How does a small helical protein hold a surface that is nonpolar in the middle but edged with charges and exposed backbone? This site on an EthD domain-containing protein from Burkholderiales poses that problem. A helical stretch offers proline, alanine, methionine and leucine, while the neighboring strands and loops add acidic groups, an arginine and a histidine. A binder must cover the first without mismatching the second.

Target sequence: MVFAGEGILISSMEVRPDEEADFNEWFDREHLAERVAIPGFLEARRYESVGVPTRYLQIYNTTRFDVLNGAPYRAALANQTEWSDHHISRFIAPTRVVGRLVHSAGVARGVAVALMRLRPSGDPAMMPALAGVLEVLDQPGTASIHFVEADAGLSRPVTADSGYVGSEDCYVLIECTSEAAAGKIIARLGAPVEKYGELIDGRVFRYRMDIGASALAAR

Starting binder: ARRRPWSPDDIPIQEFIRLIVEFLKVWQAEIARRGAETPEEKQAILDEVDAVFRAEVERRRARRRAAR

This is the structural model for those sequences.
Amino acid sequence: MVFAGEGILISSMEVRPDEEADFNEWFDREHLAERVAIPGFLEARRYESVGVPTRYLQIYNTTRFDVLNGAPYRAALANQTEWSDHHISRFIAPTRVVGRLVHSAGVARGVAVALMRLRPSGDPAMMPALAGVLEVLDQPGTASIHFVEADAGLSRPVTADSGYVGSEDCYVLIECTSEAAAGKIIARLGAPVEKYGELIDGRVFRYRMDIGASALAAR
Amino acid sequence: ARRRPWSPDDIPIQEFIRLIVEFLKVWQAEIARRGAETPEEKQAILDEVDAVFRAEVERRRARRRAAR
Repeated sequence: MVFAGEGILISSMEVRPDEEADFNEWFDREHLAERVAIPGFLEARRYESVGVPTRYLQIYNTTRFDVLNGAPYRAALANQTEWSDHHISRFIAPTRVVGRLVHSAGVARGVAVALMRLRPSGDPAMMPALAGVLEVLDQPGTASIHFVEADAGLSRPVTADSGYVGSEDCYVLIECTSEAAAGKIIARLGAPVEKYGELIDGRVFRYRMDIGASALAAR
Repeated sequence: ARRRPWSPDDIPIQEFIRLIVEFLKVWQAEIARRGAETPEEKQAILDEVDAVFRAEVERRRARRRAAR
């Protein structure tokens, strides 16, 4: 299974260019591992956007949804290192989605992901239009598709001034074997989805690295 | 883009997202169960599932109107 657990945390941000090297050292060397070490976390993956300014994306998978509202996770949020406090307080336009993996198709991971945020209009014609989303599995370069239902209450950014608004949107993650394939998928799906809903955040992200909980246990 | 005006009878967004997910699951399951391989076969199944779910959406909207 591409995602073995029900819980999904998606975090995304930009950073100041002069902080970017240290921000990535912090995420890559300390922060991602600290999160994956929390009981109930299974893995985390990091991505970066195609184009400038670079936007970073992290996708965490947990066994259950309630891990993301559990005491161990809340304790980690309340007890950050100085390095973490430095970077987290400086995120630019941070977004945070806490949700449930409600549907998946395909079995493979890729090197790029298309992330789409969809706000349904309530028109039932949207349902057959979204069947075209699943049919992209037949497109060259598509590895898997994942649907995430966000929890509006838990999906707030960690900073108070982010401008975040709790969302009940559907998020679609499409794993692709290339950035070009991910870009074609976003271009292909945009018009049909807009007709019956609102595409709010269709972006291509390039895979950077990951950490699995099993690798931490083997250390 | 022309949007349908929101109505108090509209299904809550989270409930509608769950219907979307169920729609996709049912359609994929029917494709597998019937062994549909061609685009025409898949479209025929899609049309059948669409009719069922349109009726369900309208039934839920009607119940919301009656409860007001």

The binder has 68 residues, with an N-terminal loop and two helices; every residue cited with a number of 100 or above is the target's. All structures here are modelled, and each effect on binding comes from a computed score rather than an experiment. Each variant is compared with its parent, the best design up to that point.

## Variant 1

R3Y+Q14G is a poorer predicted binder than the starting design. In the parent, loop residue R3 forms a salt bridge with target E198, while Q14, in helix 1, only grazes E149 and A150. The variant cannot be docked with confidence. Tyrosine removes the charge and glycine tends to loosen a helix, so either could be responsible.

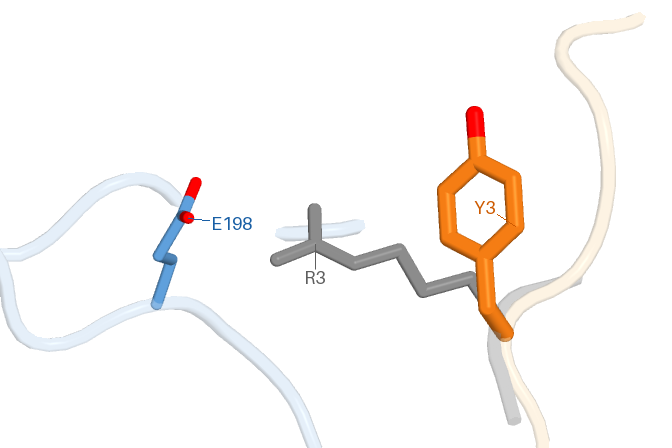
R3Y near target E198, overlaid on the parent's pose, with the old side chain gray, the new one orange and target residues blue. Only one of the repeated predictions is pictured each time, with dashes for its possible hydrogen bonds; the discussion ignores those that don't recur across predictions.

## Variant 2

R4Y+D50Y is predicted to stabilize the complex. Y4 trades the arginine's hydrogen bond to the backbone of target G122 for packing against S121 and D123. In helix 2, D50 reaches only P128, whereas Y50 covers P124, A125, M127 and P128 and hydrogen-bonds to the A125 backbone. A ring with a polar tip plausibly suits this nonpolar patch better than a carboxylate does. Although binder K42 loses its salt bridge to D138, both tyrosines are carried forward.

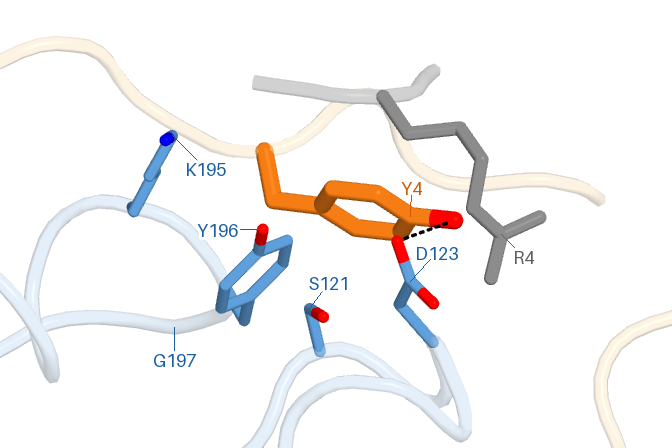
R4Y near target S121, D123 and Y196, with the old binder overlaid on the new pose.

## Variant 3

F16W+Y50H+E58L is inferior by the score. W16, in helix 1, keeps the phenylalanine's contacts along target P120 to P124, adds M127 and hydrogen-bonds to the S121 backbone. H50 lets go of A125 and bonds to the P124 backbone instead, while L58 gives up a marginal contact with P124. The smaller ring at 50 may be the cost; in any case, the tryptophan's added contacts do not rescue the combination.

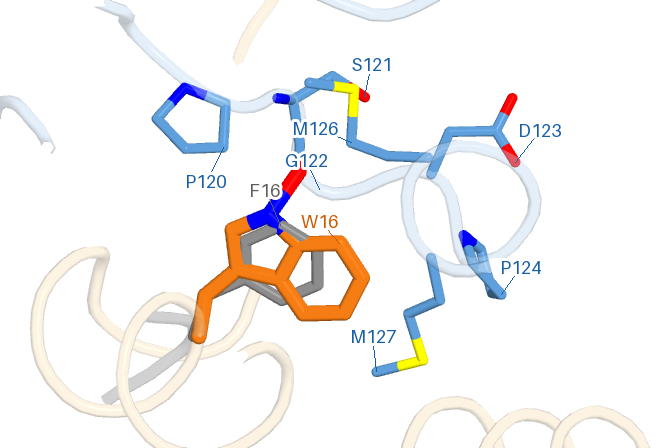
F16W beside the target segment from P120 to P124, with M126 and M127.

## Variant 4

With R3N+I13A, predicted binding is essentially unchanged, and the parent stays. R3 has no stable partner in this parent, and N3 merely brushes target E198. In helix 1, A13 keeps the isoleucine's contact with E168 but no longer reaches P120. Neither long side chain appears essential here.

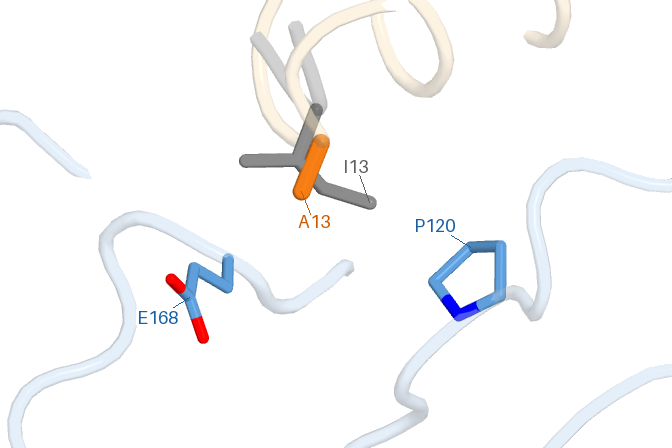
I13A next to target P120 and E168.

## Variant 5

I13P+I20A is predicted to boost binding. P13, like alanine before it, touches target E168 but not P120. A20 retains only M127 from the isoleucine's contacts with P120, M126, M127 and L130. Elsewhere, binder Q14 gains a hydrogen bond to E149, and F16 packs against M127. Less bulk at 20 may let helix 1 seat better, and proline is often comfortable near the start of a helix, but the two effects are not separated. The variant becomes the parent.

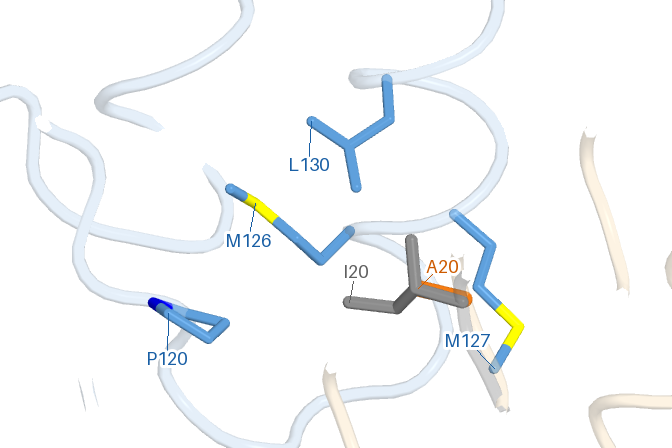
I20A facing target P120, M126, M127 and L130.

## Variant 6

R18E+Y50H is predicted to destabilize the complex severely. R18, in helix 1, forms a salt bridge with target E149, despite lying near R100. E18 turns that attraction into a meeting of like charges, and binder Q14 loses its hydrogen bond to E149 too. H50 again shifts its backbone bond from A125 to P124. The loss is larger than in variant 3, which also has H50, suggesting that the charge reversal contributes.

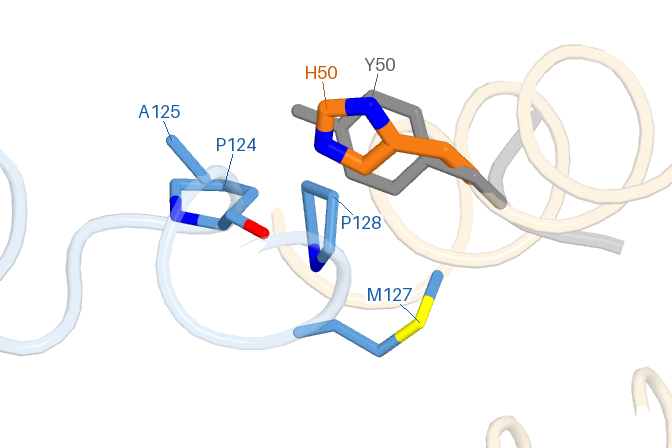
Y50H against target P124, A125, M127 and P128.

## Variant 7

A20G+L24M gives a far poorer predicted binder. In the parent, A20 rests on target M127, and L24, a turn further along helix 1, fits against L130, A131, L134 and F147. No reliable pose emerges for the variant. Glycine removes a methyl group and weakens helical preference, while methionine replaces a branched side chain with a more flexible one; either might unsettle this nonpolar center.

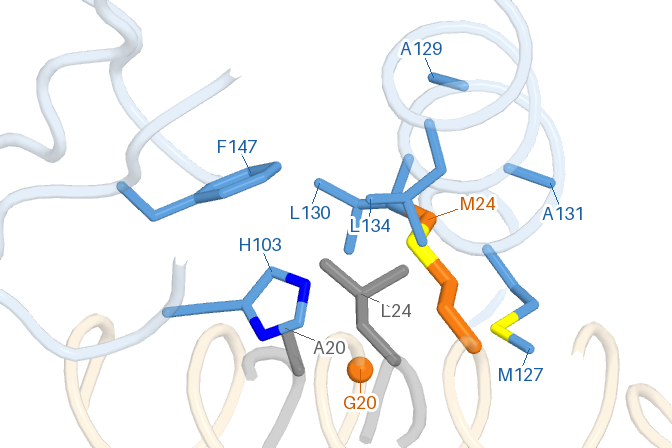
A20G+L24M near target M127, L130, A131, L134 and F147.

## Variant 8

A20R+Q28S is predicted to diminish binding sharply. The parent's A20 contacts target M127, and Q28, further along helix 1, contacts L134. The variant's placement is too uncertain to assign new contacts. Arginine would bring bulk and charge into a nonpolar spot, a likely difficulty, although the shorter serine may also matter.

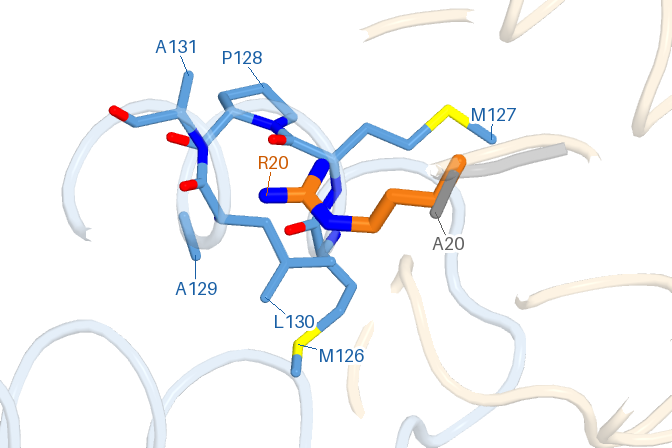
A20R near target M126, M127 and L130, with the variant overlaid on the parent's pose.

## Variant 9

D10Q+Q28E+E37R is superior by the score. E28 leaves the glutamine's contact with target L134 to pack against H103 and hydrogen-bond to it, a natural pairing of carboxylate and imidazole. In the loops, Q10 grazes S121 where aspartate had no lasting contact, and position 37 has no regular partner before or after. Binder L24 and L46 also gain contact with M127. E28 offers the most direct explanation, but overall charge changes as well, and no mutation is tested alone. All three pass into the new parent.

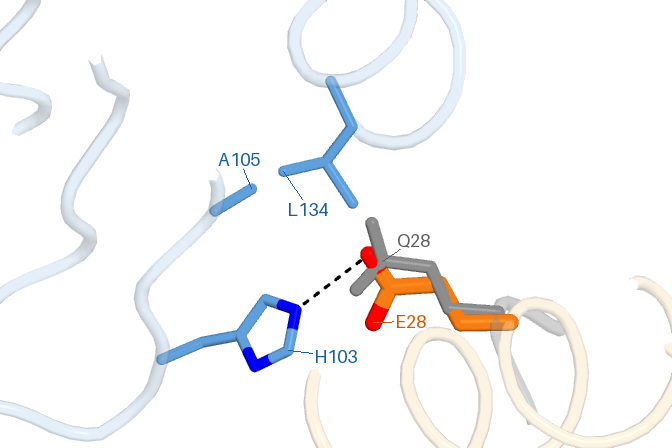
Q28E among target H103, A105 and L134.

## Variant 10

R2F+Y4I+F16I is a much poorer predicted binder. Position 2 stays clear of the target with either residue. I4 loses the tyrosine's packing on target S121 and D123, and I16 keeps only G122 of the phenylalanine's contacts with P120, G122, D123, P124 and M126. The likely lesson concerns shape: isoleucine is hydrophobic, but cannot spread over this loop as a flat ring does.

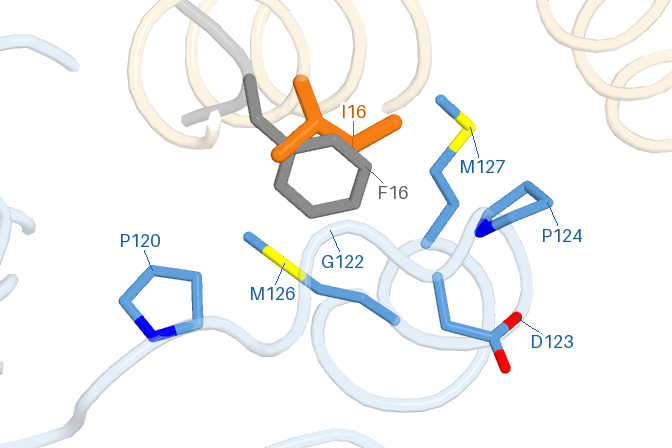
F16I beside target P120, G122, D123, P124 and M126.

## Variant 11

Y4R+Y50E is predicted to weaken binding greatly. R4 touches target S121 but not D123. E50 keeps only P128, losing P124, A125, M127 and the backbone hydrogen bond. This nearly reverses variant 2 and supports the value of the tyrosine pair, without apportioning it between them.

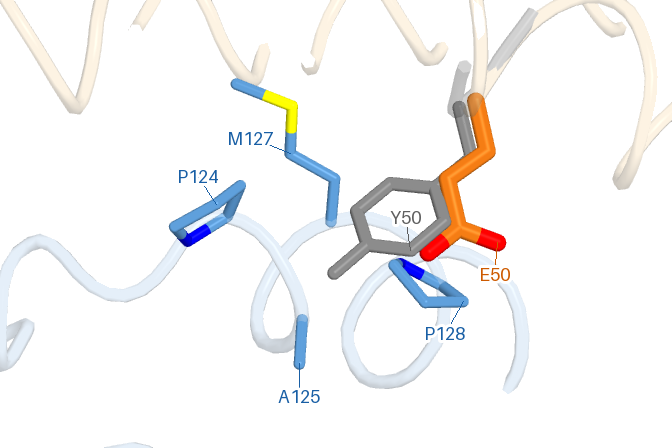
Y50E facing target P124, A125, M127 and P128.

## Variant 12

By the score, R18N+F53L+R61I is far inferior. In the parent, R18 pairs with target E149, while in helix 2, F53 lies against P124 and M127 and R61 hydrogen-bonds to the G122 backbone. The variant has no trustworthy pose. It removes two positive charges and an aromatic ring at once, so the loss cannot be assigned to any one.

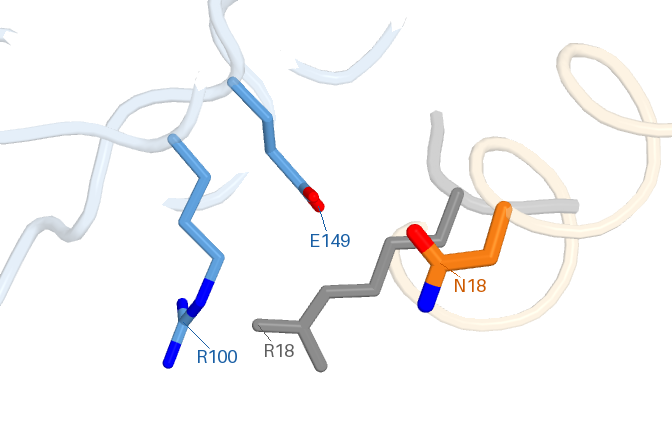
R18N near target R100 and E149.

## Variant 13

R3K+Y50K is predicted to destabilize the complex strongly. K3 still touches target E198 but lacks the salt bridge that R3 makes in this parent. K50, like aspartate and glutamate at that position, reaches only P128. Since either charge gives the same sparse contact, the patch seems to call for a broad, uncharged side chain.

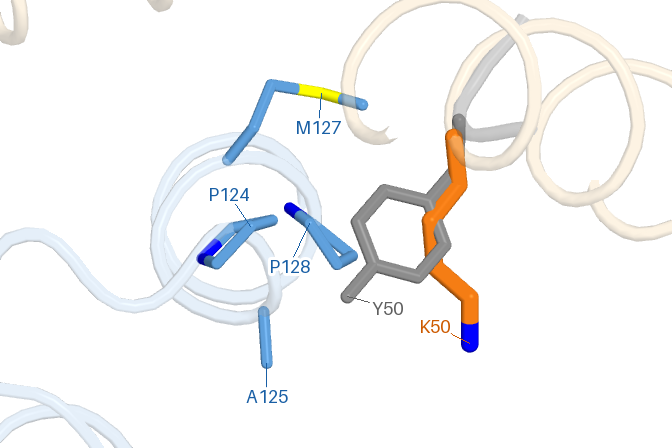
Y50K opposite target P124, A125, M127 and P128.

## Variant 14

W27R+L46I makes a far poorer predicted binder. W27, in helix 1, covers target A131, L134 and E135, and L46, in helix 2, meets M127, P128 and A131. The model finds no convincing arrangement for the variant. Arginine could in principle pair with E135, but probably replaces the indole's broad surface poorly; isoleucine's branching near the backbone may also disturb the fit.

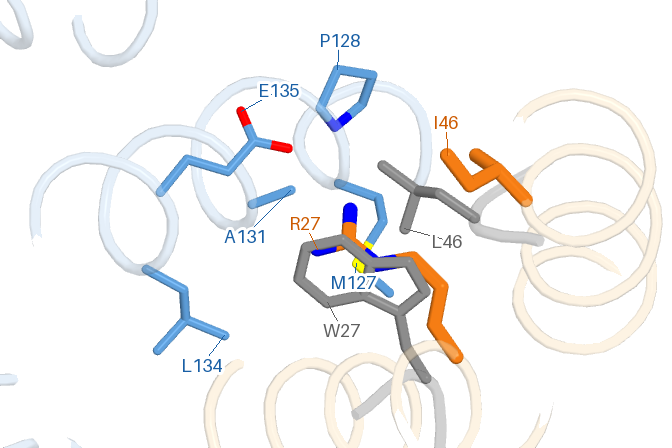
W27R+L46I along target M127, P128, A131, L134 and E135.

## Variant 15

R2M+V49M scores about level with the parent, which is retained. Position 2 again makes no lasting contact, and M49, in helix 2, only skims target M127, as valine does. Hydrophobic surface seems to add little where it scarcely meets the target.

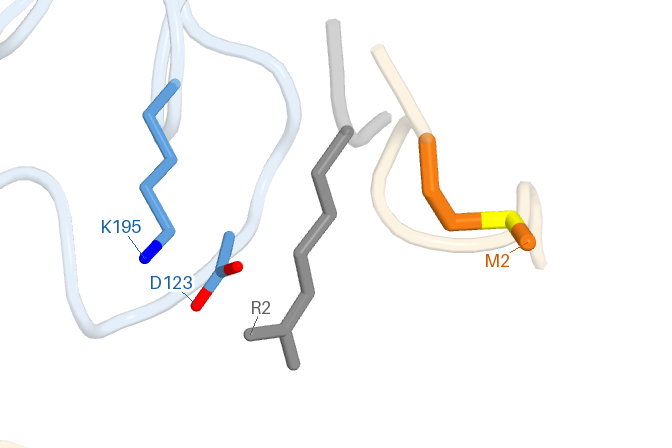
R2M with target D123 and K195.

## Variant 16

Y4H+E28Y+F53R is predicted to diminish binding substantially. It alters the binder residues that pack on target S121 and D123, hydrogen-bond to H103, and cover P124 and M127, respectively. The resulting pose is unreliable. A charge placed against proline and methionine is a plausible liability, but the other mutations could contribute.

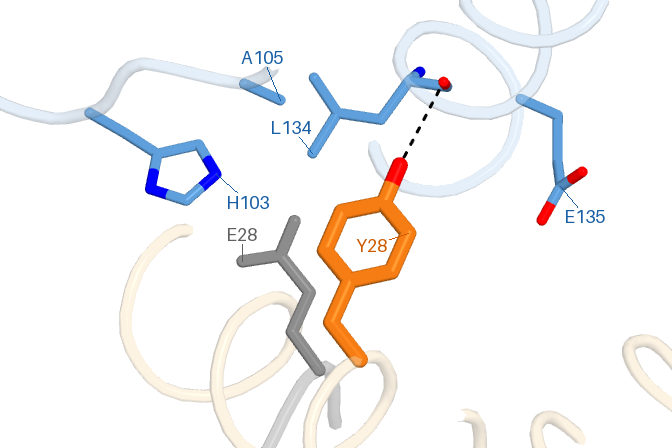
E28Y near target H103, A105, L134 and E135.

## Variant 17

F16L+F53S is markedly inferior by the score. L16 only grazes target P120 and S121, and S53 loses the phenylalanine's hold on P124 and M127. Binder Y4 also slips off S121. Both rings adjoin P124 in the parent, so removing them together probably leaves that end of the target helix poorly covered.

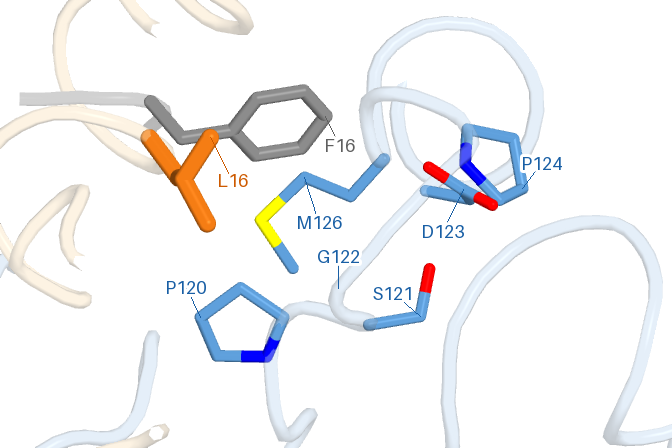
F16L beside the target segment from P120 to P124, with M126.

## The resulting design

The best design is variant 9, which carries R4Y+D10Q+I13P+I20A+Q28E+E37R+D50Y. It is a far better predicted binder than the start, and its interface is modelled with confidence.

Final binder: ARRYPWSPDQIPPQEFIRLAVEFLKVWEAEIARRGARTPEEKQAILDEVYAVFRAEVERRRARRRAAR

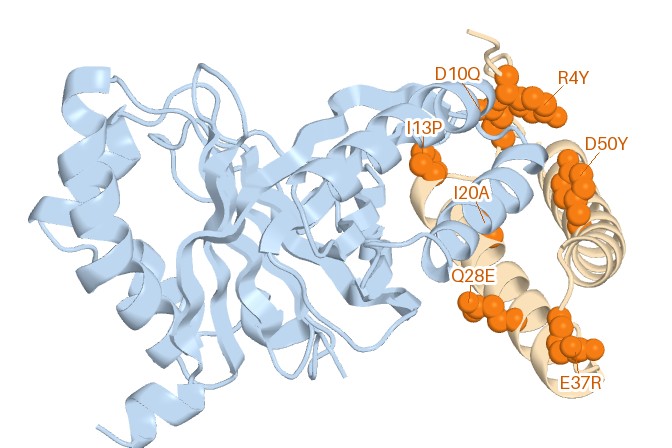
The final complex, with the target pale blue, the binder pale orange and side chains that differ from the start as orange spheres.

Because mutations are always tested in groups, the preferences at single positions are inferences. The predictions favor aromatic rings around target S121 to P128: binder Y4 and F16 on the loop, F53 on P124 and M127, and Y50 covering the start of the helix while bonding to its backbone. They favor a small alanine at 20, with L24, W27 and L46 supplying nonpolar bulk along M127 to L134, and I17 and V21 resting on P120 and V102.

At the rim, the favored arrangement pairs binder R18 with target E149 and E28 with H103, while K25 and R61 bond to the backbone. The salt bridges from R3 and K42 come and go between models and appear less important. Positions 2, 13 and 49 tolerate some change.

The predictions argue against charges at 20, 27, 50 or 53, an acid facing E149, glycine within helix 1, and smaller aliphatic replacements for the rings. This target appears to want flat, uncharged surfaces over its nonpolar center, with complementary polar groups kept at the edges.